User: The target is a DUF559 domain-containing protein from Mycobacteriaceae.

Target sequence: MDKLIVGSEAIAAGVLTRHELRQHYDAVFRDVYLPVGADLTAALRAKAAYLWAGREAVVCGVSAAALLGNPYISAERVVELNRQRRNAPKGIVIRGDRLFPDECTIVGDVAVTTPARTIFDIGRRVQTNRAVELTDVLLRDCDATEVDALIARHGGARGLRRLQNVLFLADPGAESVQETRLRLCLVGAGLPRPETQIELRGTGGRLVRLDMGWRAERLAAEFDGAQHWGDSAQHRRDIERQEFIAAMGWKLIRVSRDQLANDPGAVVARVRSAYRARAQAA

Starting minibinder: SESFEQKKERSRRRIERPGRGGSPRARRLARYYLRQLSRADDLHDVAYVFLEFLHRNRRLQRRLRR

Expert: All structures and outcomes here are computed predictions, untested by experiment.

User: What happens with binder substitutions Lys7 to Arg, Arg10 to Lys, Tyr48 to Met and Phe50 to Leu?

Expert: Predicted affinity is about the same, so the starting design remains the template, the best so far. Arg7 keeps the salt bridge to target Glu20. Positions 7 and 10 lose hydrogen bonds to the target backbone, while binder Arg14 gains one, perhaps compensating. Met48 and Leu50 retain part of the aromatic residues' packing.

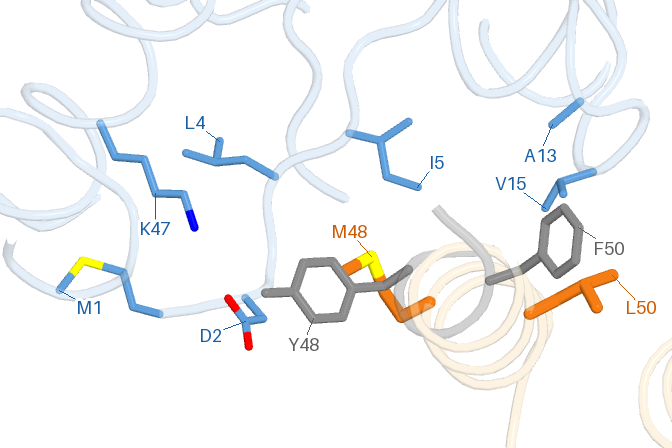
Tyr48 to Met and Phe50 to Leu near target Ile5 and Val15, with old side chains gray, new ones orange and target residues blue. Here and below, any dashes link polar atoms that lie close in one sampled model; only those that persist from model to model count as bonds in the text.

User: And Lys7 to Arg, Arg39 to Ala, His44 to Pro and Phe50 to Trp?

Expert: Predicted binding is far weaker. The template's His44 hydrogen-bonds to target Tyr25, and its Phe50 rests on target Ala13 and Val15. The variant cannot be placed reliably, leaving the cause unclear.

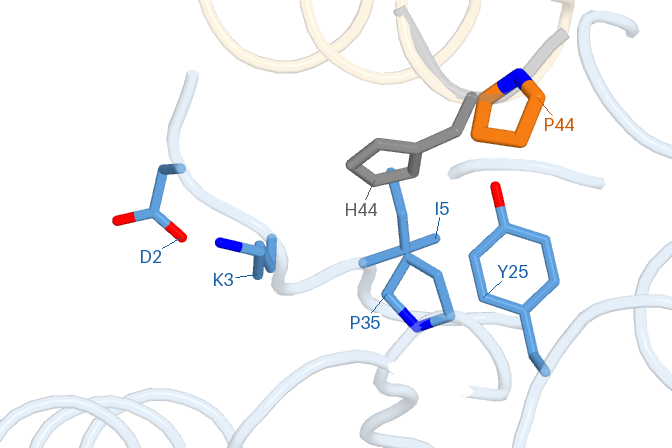
His44 to Pro, overlaid on the template's pose, near target Tyr25 and Pro35.

User: What about His44 to Arg, Tyr48 to Ser, Leu51 to Ile and Leu54 to Arg?

Expert: This step is expected to reduce affinity. Tyr48 covers target Met1, Asp2 and Ile5, whereas serine only grazes that region, and Arg44 gives up histidine's packing against target Lys3 and Ile5. These losses may outweigh its new hydrogen bond to the backbone of target Val36.

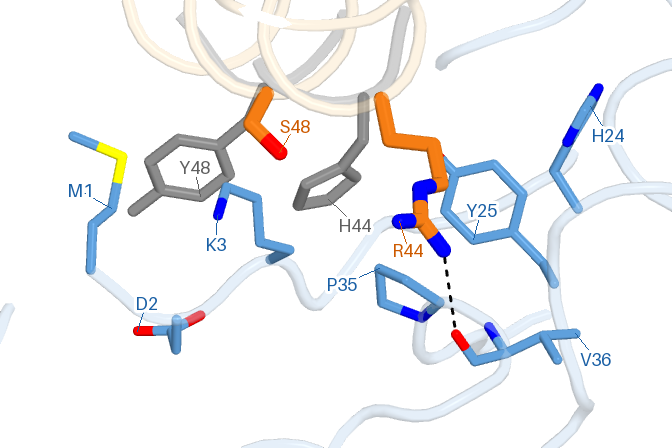
His44 to Arg and Tyr48 to Ser near target Met1, Tyr25 and Val36.

User: How do Leu43 to Met, Phe50 to Met, Leu51 to Asn and Arg56 to Lys fare?

Expert: The modelled interaction gets much weaker, with no dependable arrangement of the chains. The original Leu43, Phe50 and Leu51 cover a largely nonpolar target patch that includes Ile5, Val15 and Leu16, making polar asparagine a suspect.

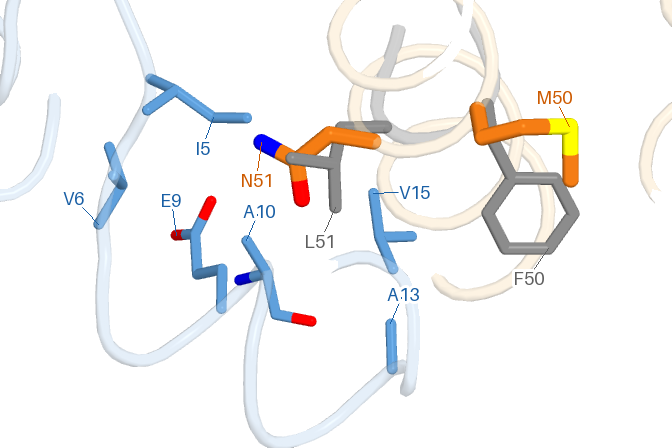
Leu51 to Asn and Phe50 to Met near target Ile5, Ala13 and Val15.

User: And Leu51 to Asn alone?

Expert: Predicted affinity is again far lower. Leucine nestles among target Ile5, Glu9, Ala10 and Val15, and this substitution alone leaves the binder's placement uncertain. Burying an amide there probably sacrifices hydrogen bonds to water without replacing them.

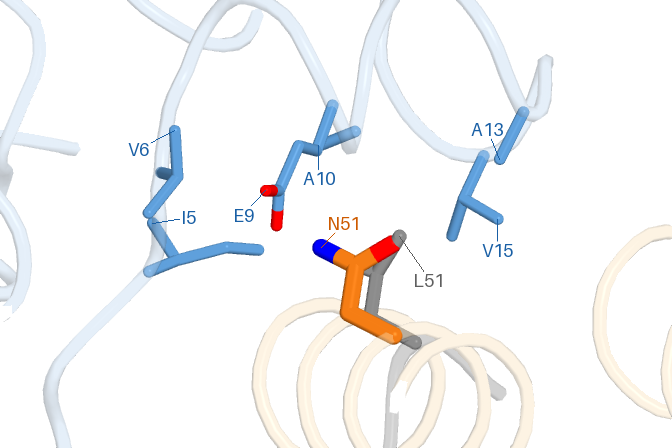
Leu51 to Asn near target Ile5, Ala10 and Val15.

User: What comes of Lys7 to Arg, His44 to Pro, Tyr48 to Arg and His55 to Tyr?

Expert: The combination is predicted to be harmless, without displacing the template. Pro44 loses the hydrogen bond to target Tyr25 but still lies against that ring. Arg48 follows the target's first three residues, while Arg7 and Tyr55 preserve their predecessors' contacts, which may explain the similar result.

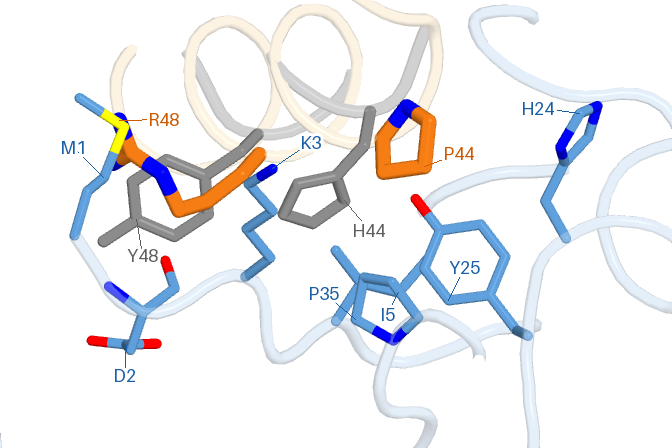
His44 to Pro and Tyr48 to Arg near target Asp2, Lys3 and Tyr25.

User: What about Arg10 to Gln, Leu43 to His, Glu52 to Arg and His55 to Ile?

Expert: They are expected to reduce affinity sharply, and no trustworthy complex emerges. Disturbing Arg10's hydrogen bond to target Gly14 or Leu43's packing against target Leu16 could contribute, but neither change is isolated.

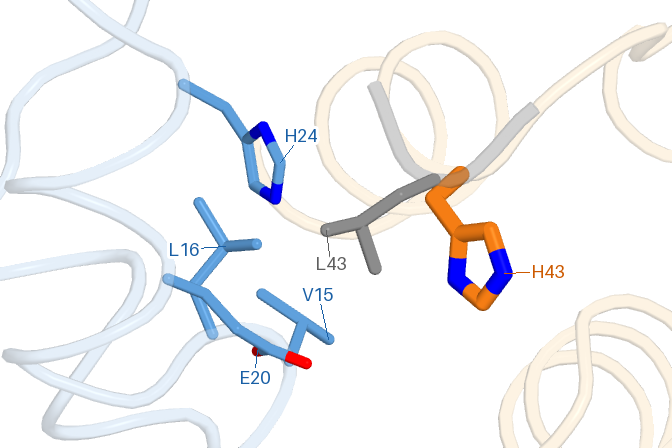
Leu43 to His near target Leu16 and Glu20.

User: And Gln36 to His, Asp45 to Gly, Phe50 to Trp and Arg59 to Asp?

Expert: Predicted binding is much weaker, and the new contacts are unresolved. Arg59 pairs with target Asp109, which aspartate could repel. Glycine may also loosen the helix, and tryptophan may crowd target Val15.

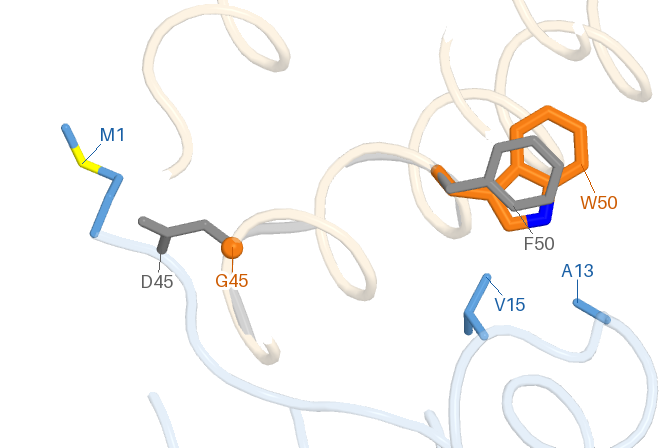
Phe50 to Trp and Asp45 to Gly near target Met1, Ala13 and Val15.

User: How about Arg10 to Asn, Asp45 to Leu, Tyr48 to Asn and Glu52 to His?

Expert: This step is predicted to be very harmful. Short asparagines might replace neither Arg10's reach to target Gly14 nor Tyr48's broad packing, though the variant's geometry is too uncertain to tell.

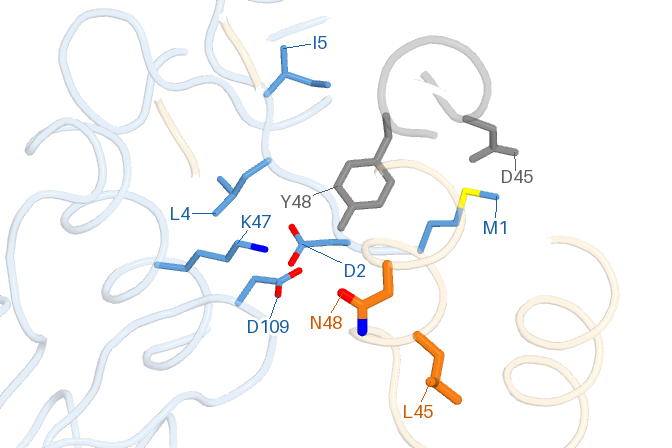
Tyr48 to Asn and Asp45 to Leu, overlaid on the template's pose, near target Met1 and Ile5.

User: What do Lys7 to Phe, Leu43 to Thr, His44 to Val and Ala47 to Val do?

Expert: Predicted affinity is far lower, with no credible placement. Phenylalanine cannot make Lys7's salt bridge to target Glu20, and threonine offers target Leu16 less nonpolar surface than leucine does. The individual effects cannot be separated.

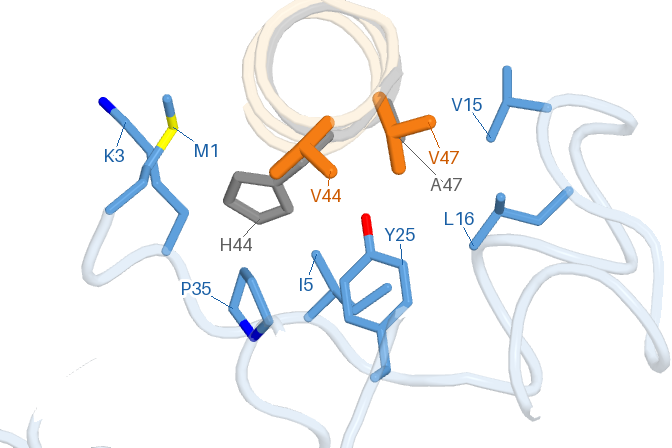
His44 to Val and Ala47 to Val near target Ile5, Leu16 and Tyr25.

User: And His44 to Pro by itself?

Expert: The modelled interaction gets stronger, and this becomes the template. Proline gives up histidine's hydrogen bond and its contacts with target Lys3 and Ile5, settling against target His24, Tyr25 and Pro35. Position 44 lies in the first turn of the binder's third helix, where proline is usually tolerated and may steady the backbone.

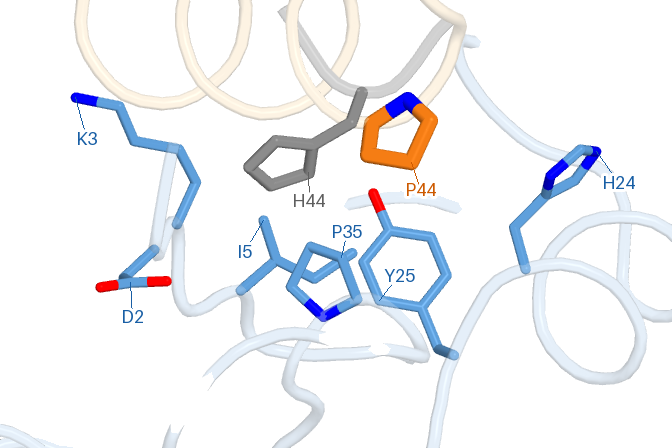
His44 to Pro near target His24, Tyr25 and Pro35.

User: What about Glu2 to Asn, Leu43 to Tyr, Glu52 to Gln and Arg56 to Phe?

Expert: Predicted binding is weaker. In the new template, Arg56 forms a salt bridge with target Asp109, which phenylalanine can only lean against. That loss may outweigh Tyr43's added contact with target His24.

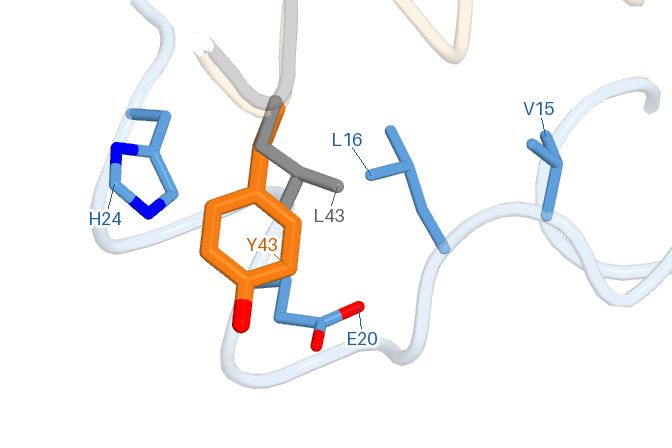
Leu43 to Tyr near target Leu16, Glu20 and His24.

User: How do Lys7 to Arg, Pro18 to Met, His55 to Tyr and Arg65 to Ala fare?

Expert: Together they are expected to enhance affinity, and all enter the template. The contacts do not explain why: Arg7 keeps lysine's partners, while Tyr55 still touches target Arg55 but loses the hydrogen bonds His55 makes to it and to target Glu9. Positions 18 and 65 make no lasting target contact, though removing a proline might stabilize the first helix.

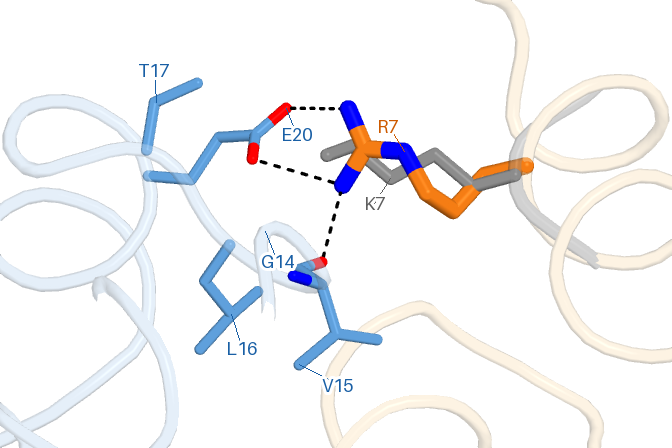
Lys7 to Arg near target Val15 and Glu20.

User: And Leu54 to Phe?

Expert: The modelled interaction gets far weaker. The ring presses on target Ala13, which leucine merely brushes, but binder Arg10 loses its hydrogen bond to target Gly14 and binder Leu51 loses contact with target Glu9. The rigid ring may nudge neighboring contacts out of place.

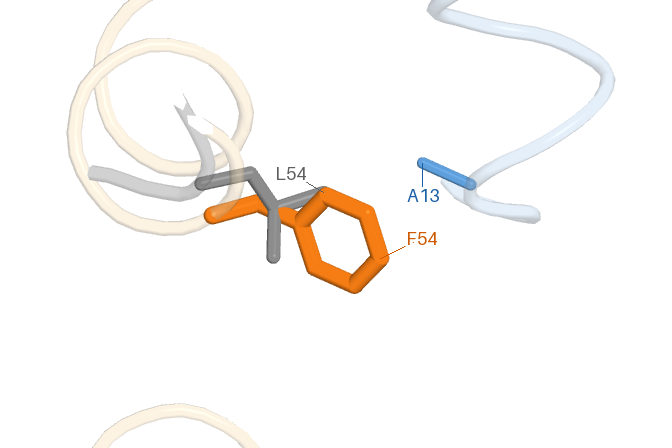
Leu54 to Phe beside target Ala13.

User: What comes of Asp42 to Pro, Leu43 to Glu, Asp45 to Asn and Tyr48 to Leu?

Expert: Predicted affinity is much lower, and the binder's position is undetermined. Leu43 lies against target Leu16 and Glu20, so glutamate plausibly trades nonpolar packing for charge repulsion, although the other substitutions may contribute.

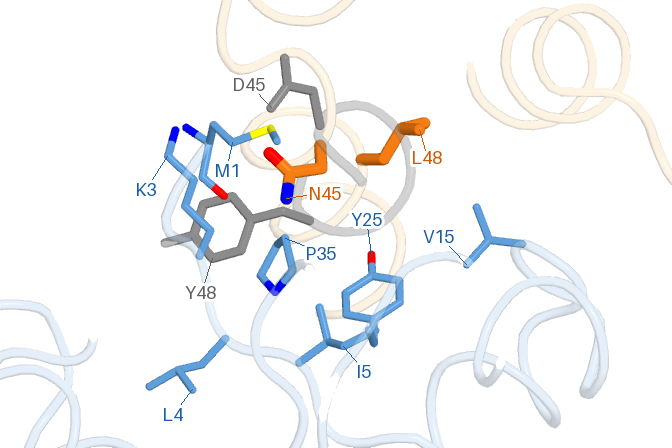
Tyr48 to Leu and Asp45 to Asn, overlaid on the template's pose, near target Lys3 and Ile5.

User: What does Glu5 to Gln do?

Expert: Predicted binding is essentially unchanged, and the template stays. Neither side chain at this first-helix position consistently reaches the target.

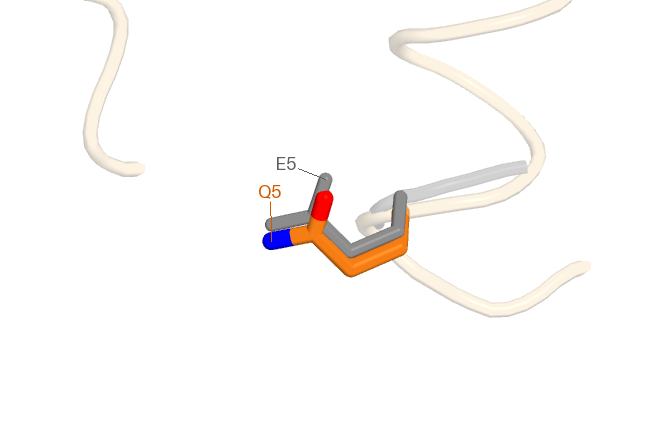
Glu5 to Gln, with no target residue close enough to show.

User: And Ala47 to Val, Glu52 to Gln, Arg56 to His and Arg59 to Lys?

Expert: This step is predicted to be helpful and is carried forward. Val47 keeps alanine's contacts with target Val15 and Leu16 and adds target Ile5. Positions 56 and 59 lose their salt bridges to target Asp109, but Gln52 and His56 hydrogen-bond to it, and Glu52's like charge is gone. Fuller packing and less repulsion may both contribute.

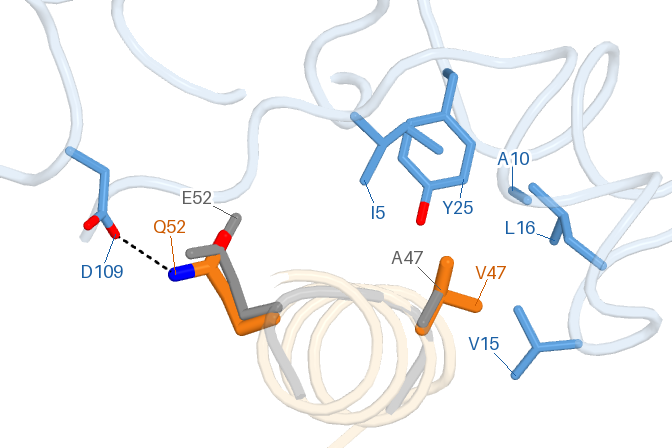
Ala47 to Val and Glu52 to Gln near target Ile5, Val15 and Asp109.

User: Which design is best overall?

Expert: The latest template, with predicted binding far stronger than at the start: SESFEQRKERSRRRIERMGRGGSPRARRLARYYLRQLSRADDLPDVVYVFLQFLYHNRKLQRRLAR

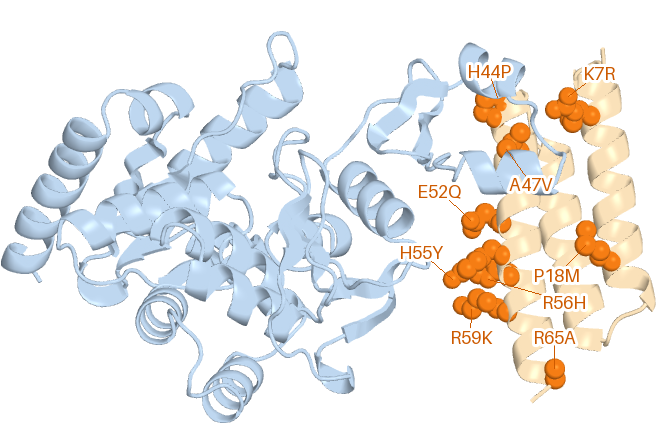
The final complex, with the target pale blue, the binder pale orange and side chains that differ from the start as orange spheres.

User: What does this target want from a binder?

Expert: The predictions favor a nonpolar face on the third helix, with Leu43, Val47, Phe50 and especially Leu51 covering target Ile5, Ala10, Val15 and Leu16. Pro44, against target Tyr25 and Pro35, is the only substitution predicted to help on its own, and Tyr48 covers the target's N-terminus.

Around that core, they favor complementary polar groups: a positive residue at 7 for target Glu20, Arg10 and Arg14 for the target backbone, and Asp42 and Asp45 for target Lys3. Gln52 and His56 suit target Asp109, though they are favored only as part of a combination.

They disfavor asparagine at 51 and phenylalanine at 54. Less certainly, since these only appear alongside other substitutions, they argue against polar residues at 43, small polar ones at 48 and tryptophan at 50.